Antibody Fv variants against a bacterial DNA polymerase subunit beta

The starting design was an antibody Fv set against a bacterial DNA polymerase subunit beta, possibly a single domain of it. Its heavy chain (HC) laid CDR-H1 and CDR-H2 on a hydrophobic patch, while CDR-H3 and the light chain (LC) met a neighbouring loop rich in charged residues.

Target: MEQIQEFCQRWQVTEFALFGSVLRDDFRTDSDIDILITFSPTAKRGLTETLQMRDELQAIFNRPVDLIVKAAIERSENWLRRKNILESAQVIYAA

Starting design: VH: QVQLVQSGAEVKKPGASVKVSCKASGYTYGLQIIHWVRQAPGQGLEWMGYIMDIIGLPKYNEKFKGKATMTSDTSASTAYMELSSLRSDDTAVYYCARQDDSEDDMEYWGQGTTVTVSS VL: DIVMTQSPSTLSASVGDRVTITCKASQSISKYLAWYQQKPGKAPKLLISDATNLQSGVPSRFSGSGSGTEFTLTISSLQPDDFATYFCQQHDKRPYTFGQGTKLEIK

This is the structural model for those sequences.
Amino acid sequence: MEQIQEFCQRWQVTEFALFGSVLRDDFRTDSDIDILITFSPTAKRGLTETLQMRDELQAIFNRPVDLIVKAAIERSENWLRRKNILESAQVIYAA
Amino acid sequence: QVQLVQSGAEVKKPGASVKVSCKASGYTYGLQIIHWVRQAPGQGLEWMGYIMDIIGLPKYNEKFKGKATMTSDTSASTAYMELSSLRSDDTAVYYCARQDDSEDDMEYWGQGTTVTVSS
Amino acid sequence: DIVMTQSPSTLSASVGDRVTITCKASQSISKYLAWYQQKPGKAPKLLISDATNLQSGVPSRFSGSGSGTEFTLTISSLQPDDFATYFCQQHDKRPYTFGQGTKLEIK
């Protein structure tokens, strides 16, 4: 939790949530960590920052991370994926 | 390398609570999962659940939901399990075990904590 | 829950014997089975991961085999240090479950 709190404060993340296999009974050591984040409205973001964030999270968890920005999935035309992620996600940090 | 040291034996009366600690040393990279396993006298092993230390997320065997509460203090490298509303059939040795980072098996075990519940 | 059934429950053997302990799962668990050794008053010790992978520091006389629903632990030449209780455990799906144990005794 402390590493996640430091990460979120530094990157101006206001919500950090998990979804996918980490929440299910079939989670294993080789499973990816699926993460859904919400940025502060004032956060500076781009592809470079998102890749850096993913790399930091992969170092924290020592495994592949799938990082999704909540605003991006909310805009997705893939309604089933949007529904599944947003309804299953479990928030573990909120500012 | 990794060593788990558990808190000492406890003798409790029915209805009381107990909190067992499990301190890790010699750690450790990546996601850490601490399991809790009980063994009643003369019996086999029973998985109670685990906690994912970095994210603070416990997952319980449904049998122990409401009986056991698993928490962690990452800064102290310590996991905790609290048992509530103790009954005589909660008398057991309680082990903590750390899952290997590369495998899903419980490689490192604490020495066990004996909890005795007697009226 | 996935039920793990070990056989035999008790096994009497002599030093030098080849012994085999079987573990059967109530449904397929792929390769996701571990074997543990436990001596009286001690914590379990992991011997074999993922059905066949011998852990560091475990003598080569121990071996594991099987996949799916049937698994076997074999000790090729029993030593005095091997008299203990052995447990299989599945980690394919939560709740993780153990077999009831096999006590290996001196004949």

Nothing was tested at the bench; all structures and effects on binding were model predictions. Numbering runs sequentially along each chain, and numbered residues without HC or LC belong to the target. Each round was compared with the parent, the best design up to that point, and only mutations that ranked better were carried forward.

1. LC Tyr32Gln replaced a CDR-L1 ring that lay against Arg28. The variant ranked about level with the parent. Glutamine only grazed Arg28, and HC Asp104 lost its hydrogen bonds and packing with Thr29. The contacts did not explain why these losses cost so little.

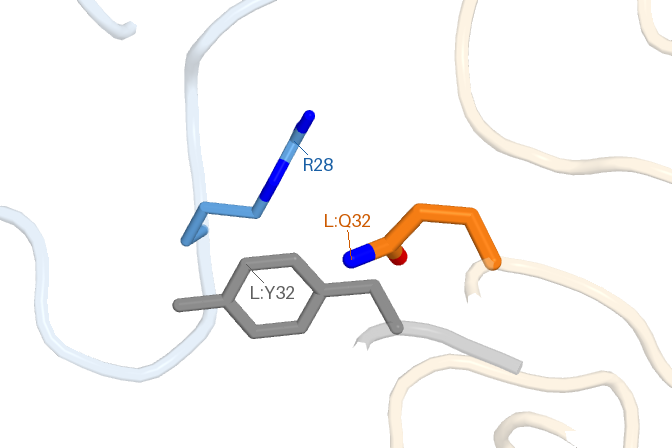
LC Tyr32Gln beside Arg28, with the old side chain gray, the new one orange and target residues blue. The close-ups each come from a single predicted structure, whose polar contacts are dashed; the text counts only contacts that most of the models share.

2. HC Lys59Ile changed a CDR-H2 lysine that rested on Leu23 and hydrogen-bonded to its backbone. The ranking hardly moved. Isoleucine found no lasting contact, while HC Leu31 gained packing against Phe61, which may have offset the loss.

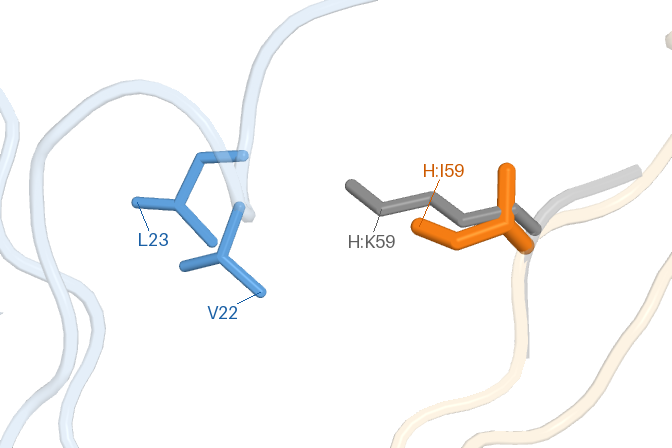
HC Lys59Ile with Val22 and Leu23.

3. In CDR-H3, HC Glu103His replaced a glutamate whose backbone hydrogen-bonded to Thr29. This design ranked better and became the parent. Histidine kept that bond, and HC Leu31 added contacts with Phe61 and Arg63. Removing a negative charge from the acidic CDR-H3 may have let the heavy chain settle closer.

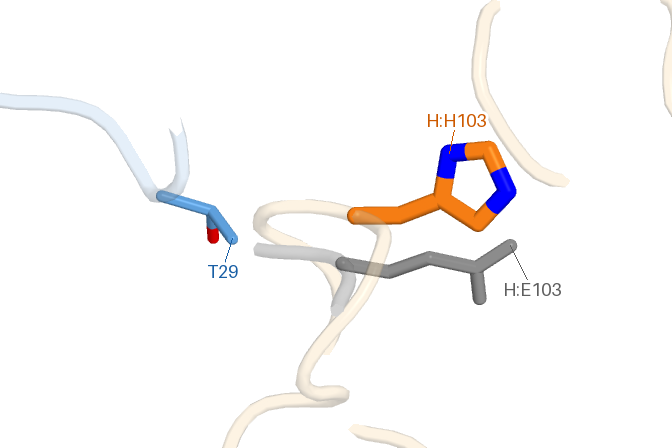
HC Glu103His next to Thr29.

4. LC Arg94Ala shortened a CDR-L3 residue that hydrogen-bonded to the Arg24 backbone and met Asp25 through packing, a salt bridge and a bond between backbones. It ranked better and was kept. Alanine retained the packing and backbone bond with Asp25, HC Lys59 took over the salt bridge, and HC Ile33 reached Phe27. A small side chain probably left room for these other contacts.

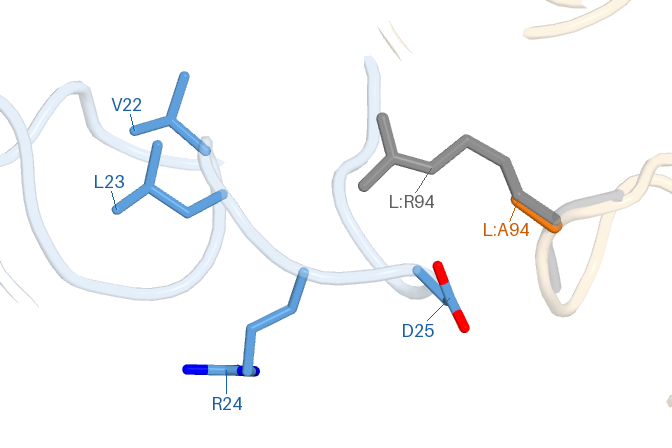
LC Arg94Ala with Val22, Leu23, Arg24 and Asp25.

5. HC Leu31Pro altered a CDR-H1 residue that touched Phe27, Phe61 and Arg63 and shared a backbone hydrogen bond with Phe61. The result ranked far worse, and the Fv could not be placed reliably on the target. Proline lacks an amide hydrogen and restricts the backbone, so it plausibly disturbed that pairing as well as removing the leucine's hydrophobic reach.

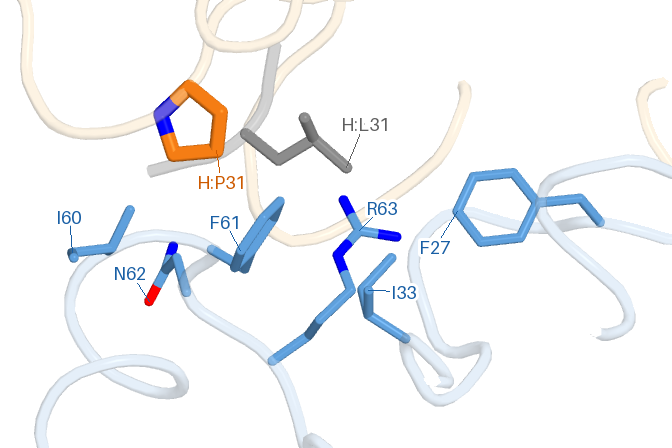
HC Leu31Pro among target residues Phe27, Ile33, Ile60, Phe61, Asn62 and Arg63.

6. HC Tyr29Lys, also in CDR-H1, exchanged a ring that leaned on Asn62 for a flexible, charged chain. The rank was essentially unchanged. Lysine only brushed Asn62, suggesting that this packing contributed little.

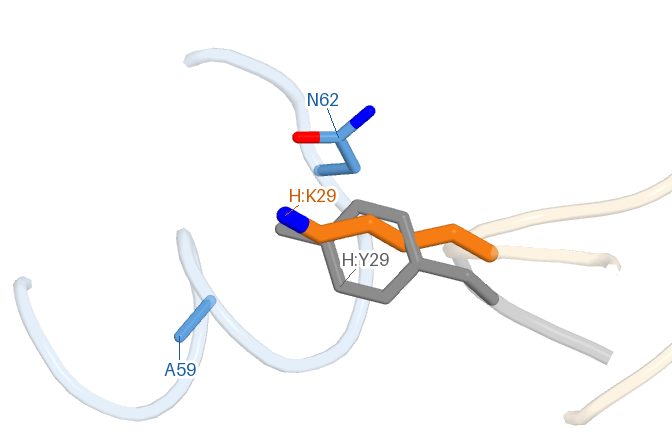
HC Tyr29Lys near Ala59 and Asn62.

7. HC Leu57Ser replaced a CDR-H2 leucine in marginal contact with Leu18, Leu23 and Gln90. The variant ranked far worse, with no dependable binding pose predicted. Such light contacts did not account for the drop. The leucine may have supported the shape of its loop or shielded the edge of the hydrophobic patch, which a small polar serine would do poorly.

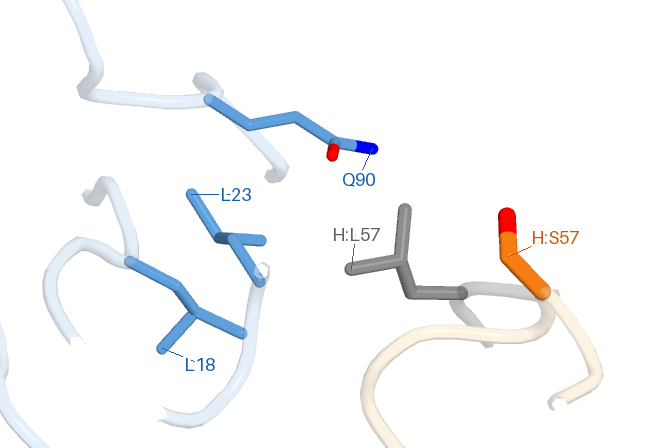
HC Leu57Ser with Leu18, Leu23 and Gln90.

8. HC Asp100Ser removed a CDR-H3 carboxylate from a residue that scarcely reached Thr29. It ranked better, and the mutation joined the parent. The serine's backbone now hydrogen-bonded to Thr29. Since the bond came from the main chain, the benefit probably lay in how a smaller, uncharged residue let the loop sit.

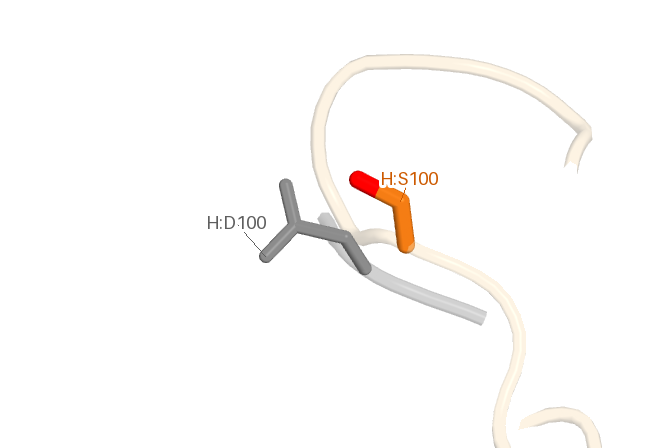
HC Asp100Ser, with no target residue near enough to be drawn.

9. HC Tyr29Phe took the hydroxyl from a tyrosine that, in this parent, hydrogen-bonded to the Ala59 backbone and lay against Asn62. This ranked far worse. Phenylalanine made no stable contact, and HC Leu31 lost Phe27, Arg63 and its backbone bond to Phe61, although HC Ile55 gained Ile92. The purely hydrophobic ring may have shifted CDR-H1, an effect reaching beyond the missing hydroxyl bond.

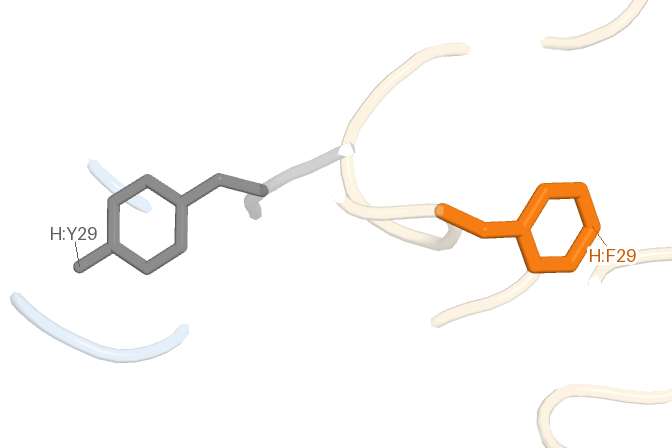
HC Tyr29Phe, with the old binder laid onto the new pose and no target residue near enough to be drawn.

10. LC Ala94Leu enlarged the residue that packed and paired backbones with Asp25. The design ranked worse than its parent. Leucine kept both contacts, but HC Lys59 traded its Asp25 salt bridge for bonds to the Val22 and Arg24 backbones, and HC Ser100 let go of Thr29. As with arginine, bulk here seemed to interfere with the heavy chain's contacts.

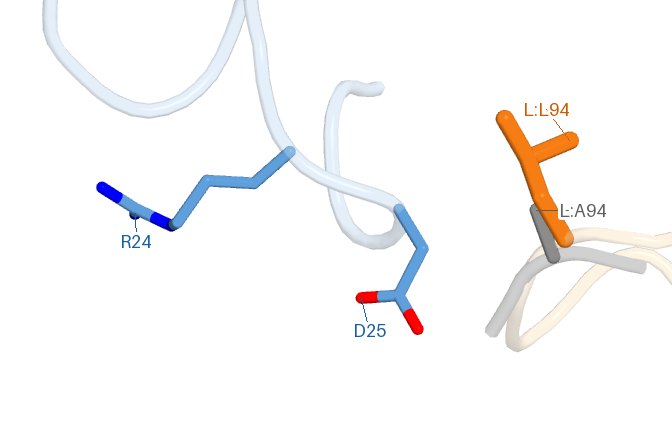
LC Ala94Leu beside Arg24 and Asp25.

11. HC Tyr29Lys was tried again, now with the tyrosine bonded to the Ala59 backbone as well as touching Asn62. It ranked on a par with the parent. Lysine lost the bond and only skimmed Asn62. The Ala59 bond therefore looked dispensable, and the polar tip shared by lysine and tyrosine may be what phenylalanine lacked.

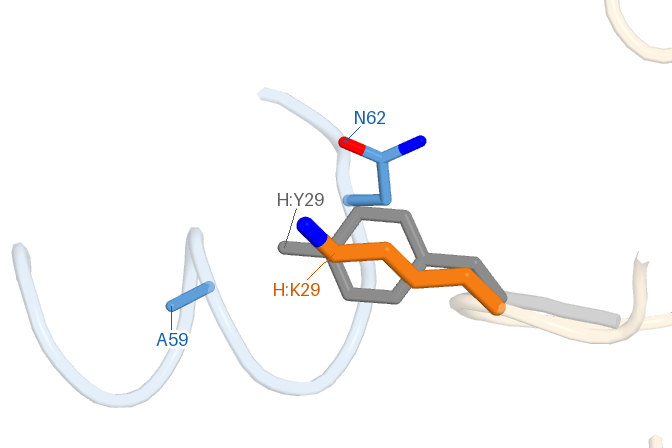
HC Tyr29Lys with Ala59 and Asn62.

12. LC Tyr32Lys substituted the ring resting against Arg28. The variant ranked worse. Lysine still packed there but brought its positive charge close to the arginine's, and LC Ala94 lost its backbone bond to Asp25. Because neutral glutamine had been tolerated, repulsion was a likelier cause than loss of the ring.

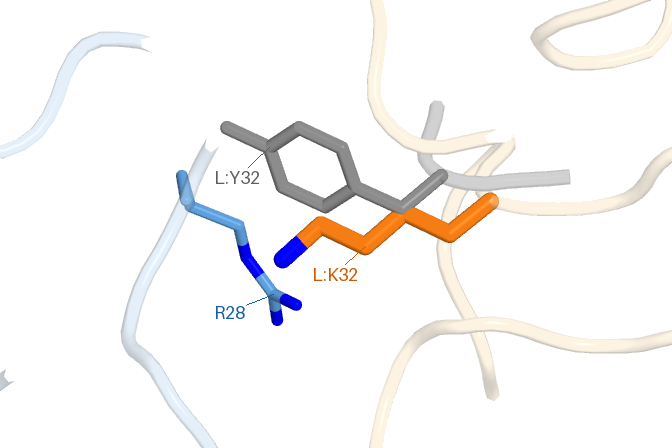
LC Tyr32Lys next to Arg28.

13. HC Ser102Asp added a negative charge at a CDR-H3 position in glancing contact with Thr29. No clear change in rank followed. Aspartate stayed just as peripheral, suggesting that the effect of charge in this loop depended on its position.

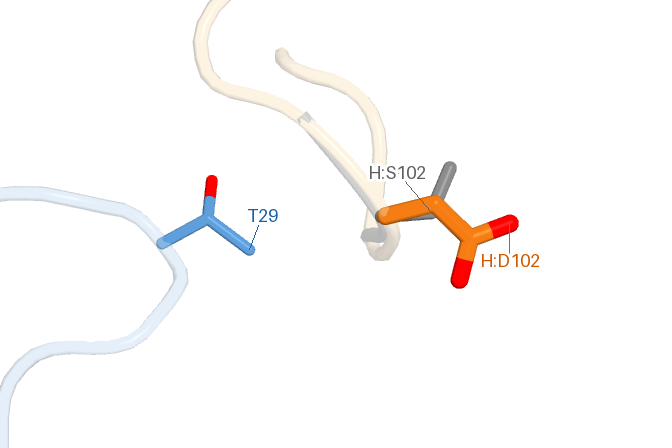
HC Ser102Asp near Thr29.

14. LC Asp92Glu lengthened a CDR-L3 residue that held Arg28 through a salt bridge and a hydrogen bond from its own backbone. The two designs ranked about equally. Glutamate kept the backbone bond without the salt bridge, perhaps at little cost because HC Asp104 also paired with Arg28.

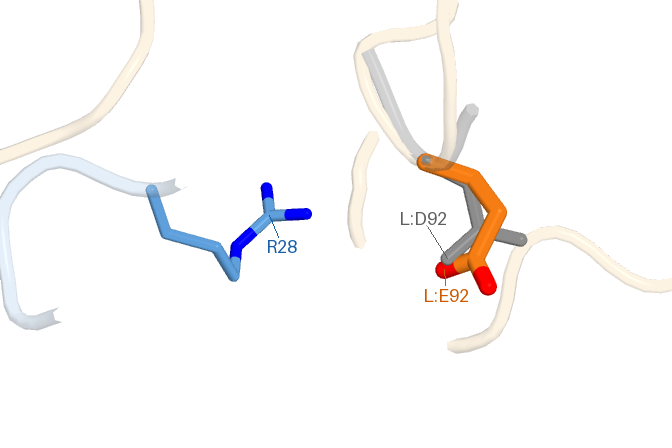
LC Asp92Glu beside Arg28.

15. HC Asp104Trp replaced a CDR-H3 aspartate that packed and formed a salt bridge with Arg28, and hydrogen-bonded to both the side chain and backbone of Thr29. It ranked far worse. Tryptophan lay on Thr29 and bonded to it through its own backbone, but no longer engaged Arg28. HC Gln99 and HC Ser100 lost their Thr29 bonds, and HC Leu31 left Phe27. The large ring probably both removed a charge partner and crowded the surrounding polar network.

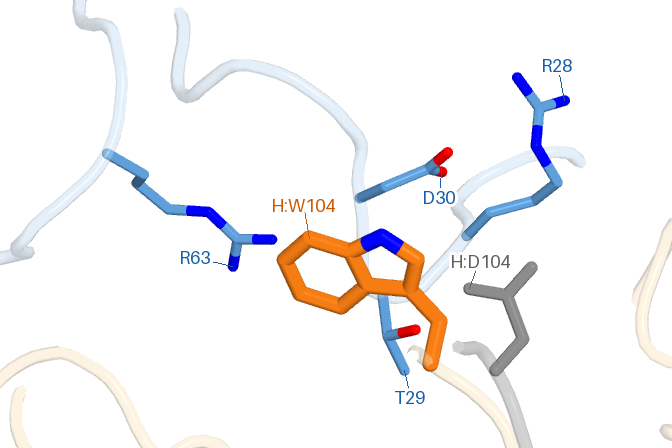
HC Asp104Trp with Arg28, Thr29, Asp30 and Arg63.

The best design overall was HC Asp100Ser/Glu103His with LC Arg94Ala. It ranked far better than the start, and its interface was predicted with confidence.

Final design: VH: QVQLVQSGAEVKKPGASVKVSCKASGYTYGLQIIHWVRQAPGQGLEWMGYIMDIIGLPKYNEKFKGKATMTSDTSASTAYMELSSLRSDDTAVYYCARQSDSHDDMEYWGQGTTVTVSS VL: DIVMTQSPSTLSASVGDRVTITCKASQSISKYLAWYQQKPGKAPKLLISDATNLQSGVPSRFSGSGSGTEFTLTISSLQPDDFATYFCQQHDKAPYTFGQGTKLEIK

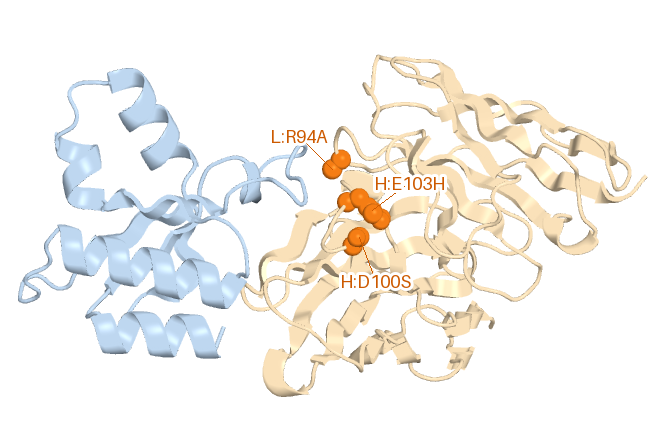
The whole final complex, with the target pale blue, the binder pale orange and side chains that differ from the start as orange spheres.

On the hydrophobic patch, the predictions favoured HC Leu31 against Phe27 and Phe61, with its backbone free to pair, and leucine at HC 57 despite its sparse contacts. HC Ile33, Met52, Ile54 and Ile55 also covered the patch but were never varied. At the charged loop, they favoured HC Asp104 engaging Arg28 and Thr29, serine and histidine over acids at HC 100 and 103, and a small residue at LC 94, with HC Lys59 pairing with Asp25. They weighed against proline at HC 31, serine at HC 57, phenylalanine at HC 29, bulk at HC 104 or LC 94, and a positive charge at LC 32 beside Arg28.